Variants of a minibinder against Corynebacterium gluconokinase

The target is gluconokinase from Corynebacterium, an enzyme that phosphorylates gluconate. The site lies near the C-terminal end of the sequence used here, where a helix runs beside a strand and its adjoining loops. The binder is a helical miniprotein of 65 residues. All structures and effects on binding described here are computational predictions, not measurements.

Target sequence: MSSQETPATLHVVVMGVSGSGKTTLARAFAEKTGWQLQEADDLHPEGALEILQDGKLPPEEGRRTWLRIVRDWIADEAAQGNNTVTACTALRIDHREILNDAGENATVFYVHLYGTEDVLAERMKNRVGDADMPRELLTAQLEDLQRLTPGEKGIQLDVSRTPEQLLDDALNAAMFAKKAYAR

Starting binder sequence: RKLPSFLADPEARKKIIEFIKVFFGLSSEEFEEIASEVTDEQLDKLFNSLAYSEEEVDEIIRKAQ

Backbone model:
């Protein structure tokens, strides 16, 4: 008997430093799949956005509180049987551990838009649209970043690929992850 | 240096399968169940989307031993 009262769900978190294209990929992914979309930056307390705009990281306890709010949304969607995609920096292992705690049958799977500082800085120069973030924030976030480790559920994609390629890669990875973890 | 395609040769295929099992924390039984539901092309695409060098792949496999 494979039935549980709560259906197994998959929750993709598109992670990475600001300026890596997380929001663009998450929106395209949600549009293609029909999955519920969350932009984690919409959930920051107002003071946190000012700190980020100054090129600094918010205090750690505030970051953890914010991540619990993001996690709680994922958990609420999971309880309704919905798959989700979230754009969230999720830079540190202990931050991802918070997000992972989204329910017994909810699996969080990370898609890291990874790039070197030079590649990411060049993306910042050429960006059109989204928020302009100060270069100091890029440096601070890269120093904070802990790349996905074996045993964590996720993949690392090359940020320099085209948006179409990244979407295709993320969709393929999510299909694999559903079969592997959310059956 | 980028890893060879899953479809390149039998030794590359064996190494890629070992890496996927280690990286995703899958038993051989779990991998075979998934492999029955996906194509070799989908597995190749998955593997090639990972941004890891051949040296990093070798180290990950070695450390899991």
């Amino acid at each position: 008997m494979s039935s549980q009262e709560t259906p197994a769900t998959l929750h993709v978190v598109v992670m990475g430093v600001s300026g890596s294209g997380k929001t663009t990929l998450a929106r395209a992914f949600a549009e293609k799949t029909g999955w519920q979309l969350q932009e984690a930056d919409d959930l920051h307390p107002e003071g946190a956005l000012e700190i980020l705009q100054d090129g600094k990281l918010p205090p750690e306890e505030g970051r953890r509180t914010w991540l619990r709010i993001v996690r709680d949304w994922i958990a609420d969607e999971a309880a309704q049987g919905n798959n989700t995609v979230t754009a969230c920096t999720a830079l540190r292992i202990d931050h991802r551990e918070i997000l992972n705690d989204a329910g017994e049958n909810a699996t969080v799977f990370y898609v890291h838009l990874y790039g070197t500082e030079d590649v990411l800085a060049e993306r910042m120069k050429n960006r059109v649209g989204d928020a302009d973030m100060p270069r100091e924030l890029l440096t601070a976030q890269l120093e904070d970043l802990q790349r996905l480790t074996p045993g964590e559920k996720g993949i690392q994609l090359d940020v320099s690929r085209t948006p179409e390629q990244l979407l295709d890669d993320a969709l393929n990875a999510a299909m694999f992850a559903k079969k592997a973890y959310a059956r | 240096r980028k890893l060879p395609s899953f479809l390149a040769d039998p030794e590359a295929r064996k190494k890629i399968i070992e890496f996927i099992k280690v990286f995703f924390g899958l038993s051989s039984e779990e991998f075979e169940e998934i492999a029955s539901e996906v194509t070799d092309e989908q597995l190749d695409k998955l593997f090639n989307s990972l941004a890891y060098s051949e040296e990093e792949v070798d180290e990950i496999i070695r450390k899991a031993q």

Each design is made from, and compared with, the best one so far, which we call the working design. At the outset this is the starting sequence.

The first mutation is F24D. In the binder's first helix, Phe24 rests against the target's Phe109, Ile155, Phe176 and Tyr181, with a backbone hydrogen bond to Tyr181. Carrying F24D, the binder is predicted to attach far less firmly. It can no longer be placed reliably on the target, probably because a short carboxylate cannot fill the ring's space and is costly to bury among hydrophobic residues.

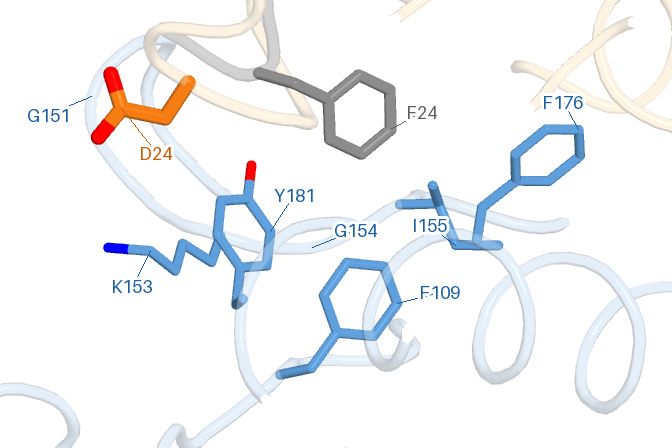
The F24D site, with the old side chain in gray, the new one in orange, and target residues including Phe109, Ile155, Phe176 and Tyr181 in blue. These views use one predicted model apiece and draw its polar contacts as dashes; a bond that most other predictions lack is treated as absent in the text.

E37S+K45F changes two charged binder residues. Glu37, in helix 2, forms a salt bridge with target Lys179, while Lys45, in helix 3, pairs with target Asp168 and touches Asn172. Per the model, the combination probably impairs recognition of the target. No dependable bound arrangement emerges. Losing the salt bridges is a plausible cause, though this design cannot separate the two mutations.

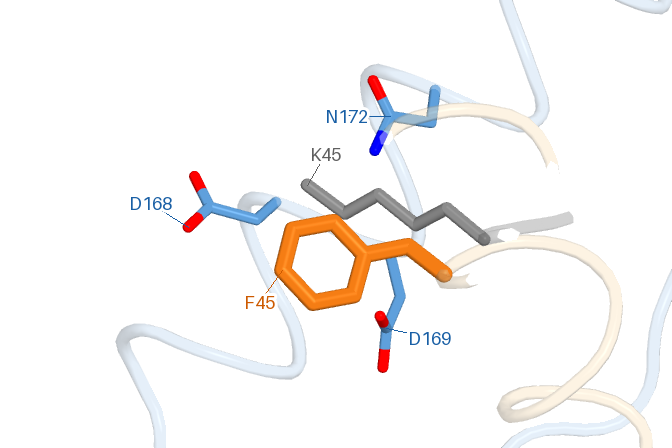
K45F with target Asp168, Asp169 and Asn172.

F24Q+I60W puts an amide in place of the Phe24 ring and enlarges binder Ile60, which meets target Pro150 from helix 4. The computed call is that binding is down. The binder's position is uncertain, so its new contacts cannot be read. Glutamine would seem a poor match for the aromatic surroundings, but the bulky tryptophan may contribute too.

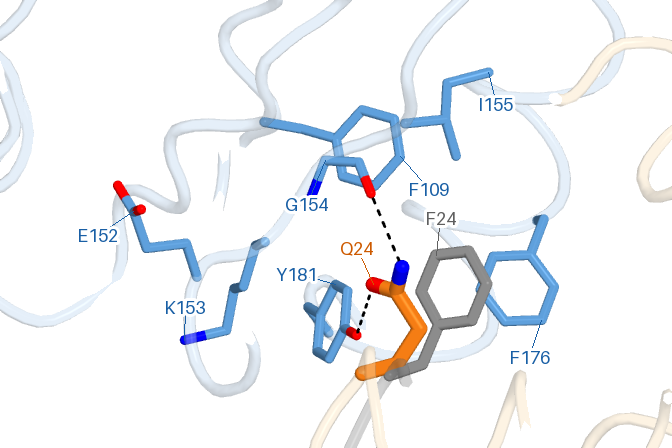
F24Q among target residues including Phe109, Ile155, Phe176 and Tyr181.

D40E lengthens an acidic side chain in binder helix 3 that has no persistent contact with the target. According to the prediction, this variant binds about as well as the working design, and it is not kept. Glu40 also stays clear of the target, and although binder Phe24 loses touch with target Ile155, a conservative change outside the interface seems to matter little.

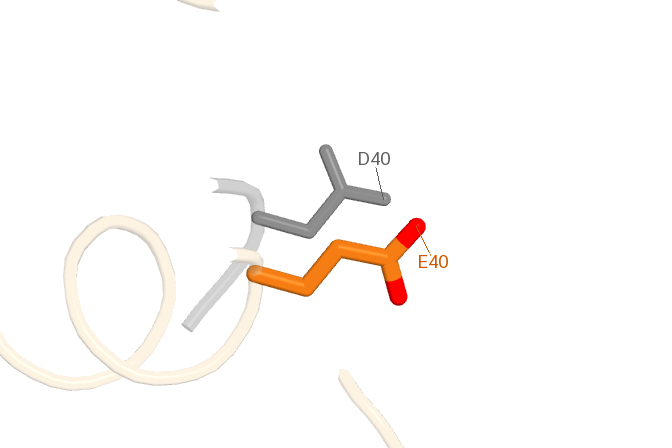
D40E, with no target residue near enough to draw.

I34R alters binder helix 2, where Ile34 lies against Phe176 and Ala180 of the target helix. Predicted affinity after this mutation is sharply reduced. The model finds no convincing way to seat the binder, most likely because a long, charged side chain does not suit the close hydrophobic fit between the helices.

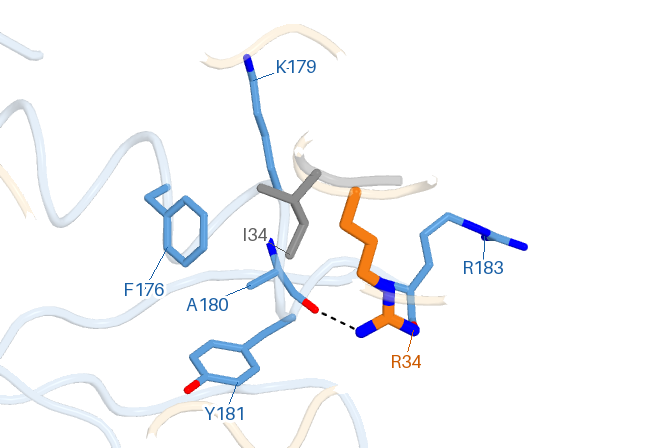
I34R beside target residues including Phe176, Lys179 and Ala180.

With L50K we examine the leucine in binder helix 3 that covers Ile155 on the target strand. Modelled binding is diminished. Lys50 only grazes target Gln156, and binder Ala51 loses its backbone hydrogen bond to that residue. Binder Phe23 picks up target Gly154 and Ile155, and binder Val38 reaches target Phe176, but these gains apparently cannot offset the poorer fit along the strand.

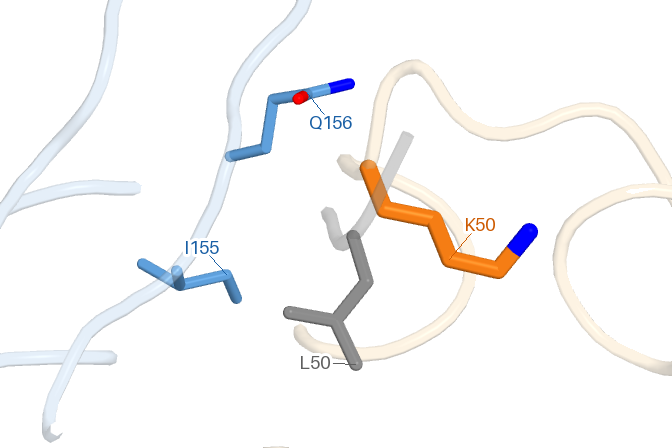
L50K with target Ile155 and Gln156.

L43R replaces another leucine of binder helix 3, this one in contact with target Phe176. With arginine there, the binder is expected to hold on less firmly. Arg43 hardly reaches the ring, and other contacts rearrange, with binder Val38 moving from target Lys179 to Met175. The likely lesson is that Phe176 prefers nonpolar neighbours.

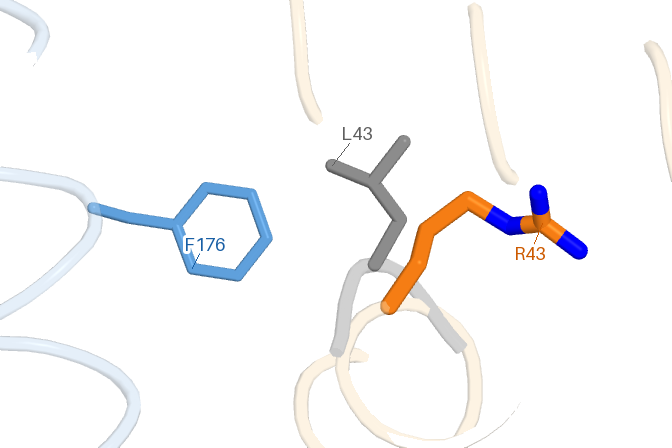
L43R next to target Phe176.

In F23Y+L46E, the first position only brushes the target around Pro150 to Gly154, whereas binder Leu46, in helix 3, sits on target Ala173 and Phe176. The model suggests that recognition is severely impaired. It offers no trustworthy complex. Burying a glutamate against that nonpolar surface is the obvious suspect, although the added tyrosine hydroxyl cannot be excluded.

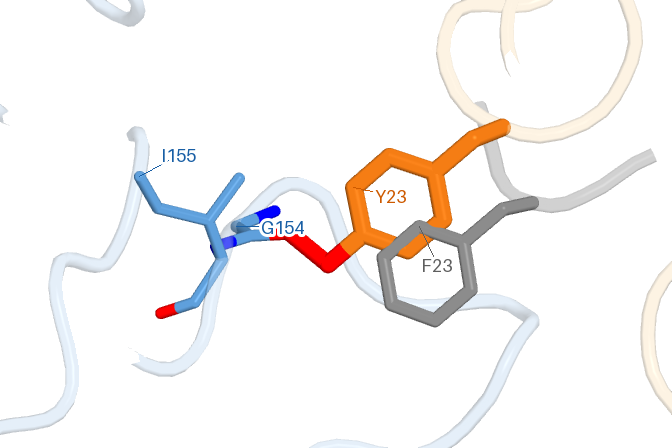
F23Y with target Gly154 and Ile155.

D9N removes the charge from a binder loop residue that makes no lasting contact with the target. Here the computed call is that binding is essentially flat, and the mutation is left behind. Asn9 likewise finds no partner on the target, which fits the lack of effect.

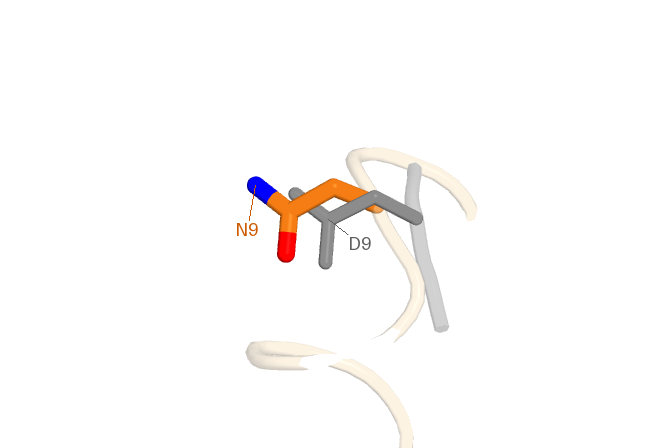
D9N, with no target residue within drawing range.

K45F+L46K changes adjacent binder residues: the lysine that meets target Asp168 and Asn172, and the leucine on target Ala173 and Phe176. This variant is predicted to bind far worse than the working design. Its placement is unresolved. As in the design containing L46E, a charge at position 46 may be responsible, but again a second mutation is present.

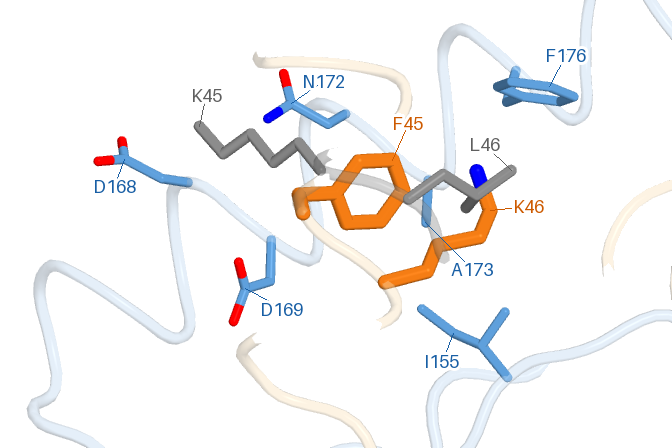
K45F+L46K facing target residues including Asp168, Asn172, Ala173 and Phe176.

K45F alone takes away the binder's partner for target Asp168 and leaves Leu46 in place. Computed affinity is reduced. Phe45 does find target Ile155, Asp169, Asn172 and Ala173, but the salt bridge is gone, binder Gln42 loses its hydrogen bond to target Asn172, and binder Leu43 leaves target Phe176. The ring seems to gain its contacts at its neighbours' expense. K45F could therefore account for the result of E37S+K45F, while the steeper fall with K45F+L46K points to added harm from L46K.

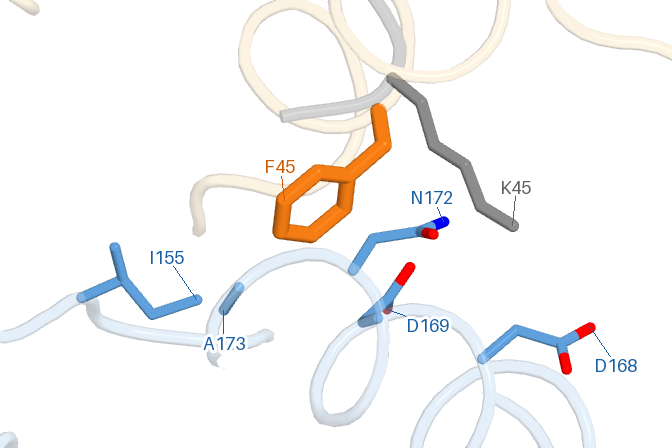
K45F with target Ile155, Asp168, Asp169, Asn172 and Ala173.

S49M+L50Q changes binder Ser49, which touches target Asp169, together with the leucine over target Ile155. Per the model, recognition probably suffers. Met49 contacts target Leu157 as well as Asp169, and Gln50 still lies on Ile155, so the contacts alone do not explain the loss. A polar residue at position 50 would be a fault shared with L50K, but neither mutation is isolated here.

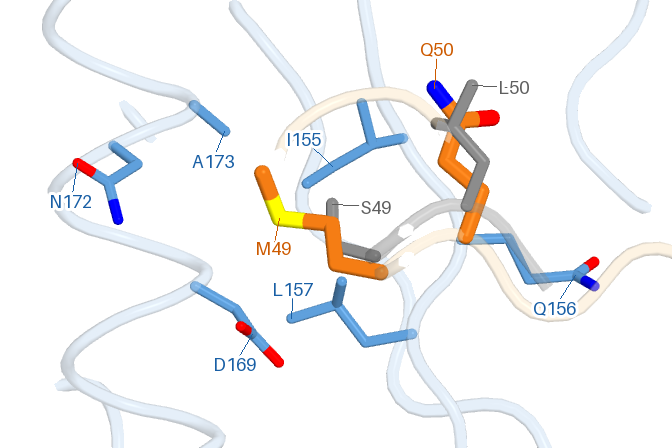
S49M+L50Q near target residues including Ile155, Leu157 and Asp169.

Q42I concerns a glutamine in binder helix 3 that leans on target Met175 and shares a backbone hydrogen bond with target Asn172. The prediction is that binding goes down. Ile42 keeps the Met175 contact but not the hydrogen bond, a loss that may outweigh a new backbone hydrogen bond between binder Ala51 and target Arg147.

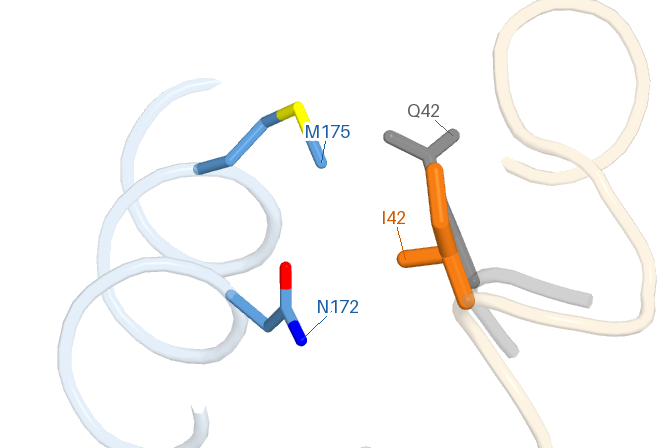
Q42I with target Asn172 and Met175.

S49D+I61L, still on the starting sequence, makes the serine beside target Asp169 acidic and swaps a residue of binder helix 4 that has no regular target contact. According to the prediction, this variant binds better, and it becomes the working design. The binder shifts, and Asp49 forms a salt bridge with target Arg161, makes a backbone-to-backbone hydrogen bond with Gln156, and lies against Ile155 and Leu157. Binder Phe24 trades target Phe109 and Ile155 for Ala177 and Ala180, and the backbone hydrogen bond to target Tyr181 passes from binder Phe24 to Phe23. The new interactions of Asp49 plausibly outweigh the like charge of nearby Asp169. Leu61 remains off the interface, although its share cannot be separated.

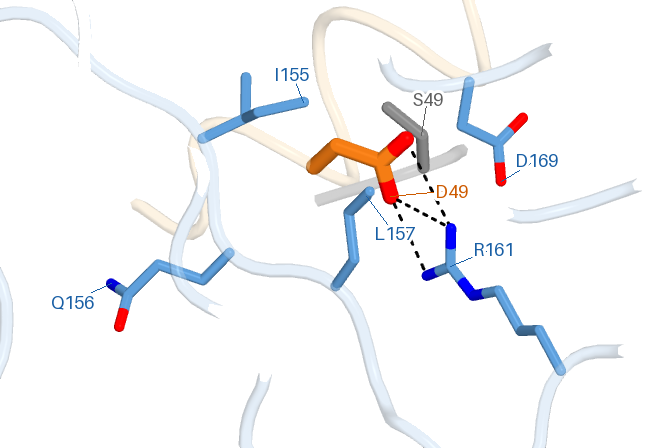
S49D with target Ile155, Gln156, Leu157, Arg161 and Asp169.

On this background, L46H puts an imidazole where the binder's leucine meets target Ala173 and Phe176. Carrying it, the binder is predicted to attach much less firmly, so leucine stays. No well-defined complex results. This single mutation suggests that even a largely uncharged polar ring is a poor substitute for an aliphatic side chain here.

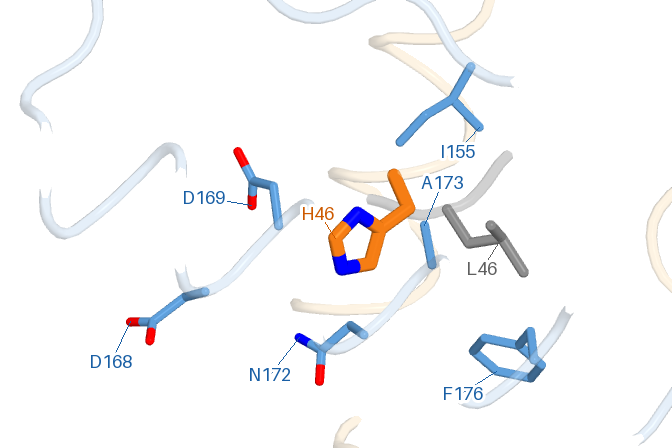
L46H among target residues including Asn172, Ala173 and Phe176.

D9S returns to the binder's loop aspartate, which still has no stable target contact. Per the model, it probably enhances recognition, and it joins S49D+I61L in the working design. Ser9 does not engage the target either. Elsewhere, binder Leu26 gains target Phe176 and binder Ile34 gains target Ala180, while binder Val38 loses Phe176. Since D9N was neutral on the earlier background, removing the charge is not an adequate explanation. An indirect effect on the loop is possible, but the contacts leave the cause open.

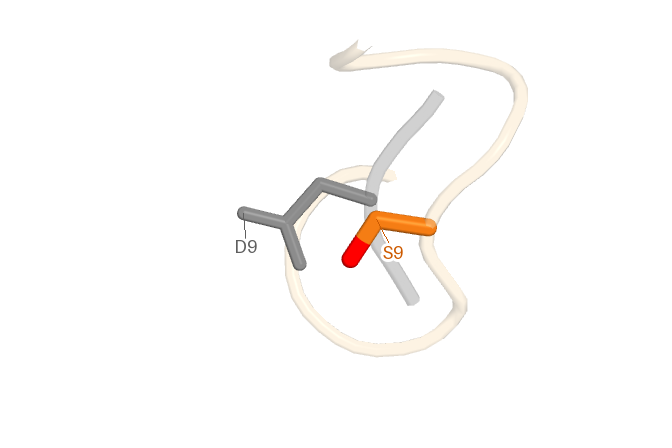
D9S, with no target residue close enough to appear.

V38F enlarges a residue in the loop between binder helices 2 and 3, where valine now touches target Met175. Predicted affinity is greatly improved, and the mutation is kept. Phe38 spans target Met175, Phe176 and Lys179. The ring probably fills space that valine leaves empty, extending the hydrophobic cover over the target helix.

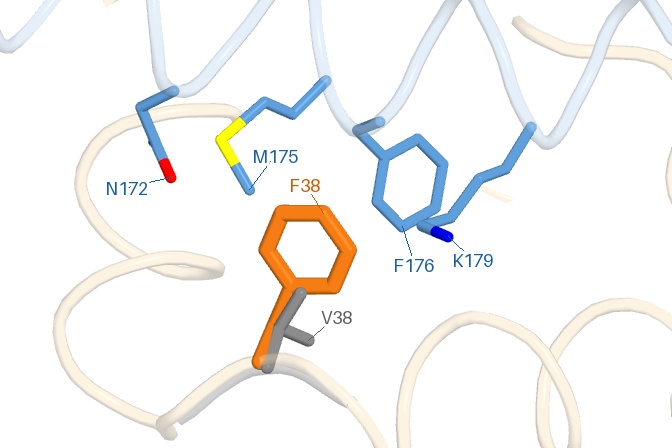
V38F with target Asn172, Met175, Phe176 and Lys179.

The best design overall is D9S+V38F+S49D+I61L. It is predicted to bind far better than the starting sequence, and its interface is modelled with confidence.

Final binder sequence: RKLPSFLASPEARKKIIEFIKVFFGLSSEEFEEIASEFTDEQLDKLFNDLAYSEEEVDEILRKAQ

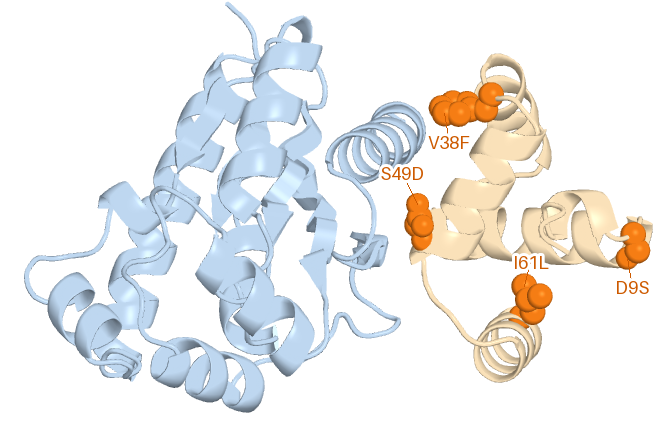
The whole final complex, with the target in pale blue, the binder in pale orange, and the side chains of D9S+V38F+S49D+I61L as orange spheres.

What the predictions favor above all is a hydrophobic enclosure around target Phe176 and the neighbouring alanines. In the final binder, Ile20, Phe24, Leu26, Phe31, Ile34, Phe38, Leu43 and Leu46 all touch that ring. Among the side chains tried, the preference is for phenylalanine at binder positions 24 and 38 and aliphatic residues at 34, 43 and 46, with another leucine at 50 to cover target Ile155.

Around this core, the predictions favor matched polar partners. Binder Gln42 hydrogen bonds to target Asn172, and binder Lys45 pairs with a target aspartate, Asp168 at the start and Asp169 at the end. Binder Asp49 and Glu37 pair with target Arg161 and Lys179 respectively, though neither position is tested alone. Serine is favored at binder position 9 for reasons that remain unclear. The changes to avoid are charged or polar side chains at the hydrophobic positions, especially 24, 34 and 46, and hydrophobic replacements at 42 or 45 that give up a hydrogen bond or salt bridge.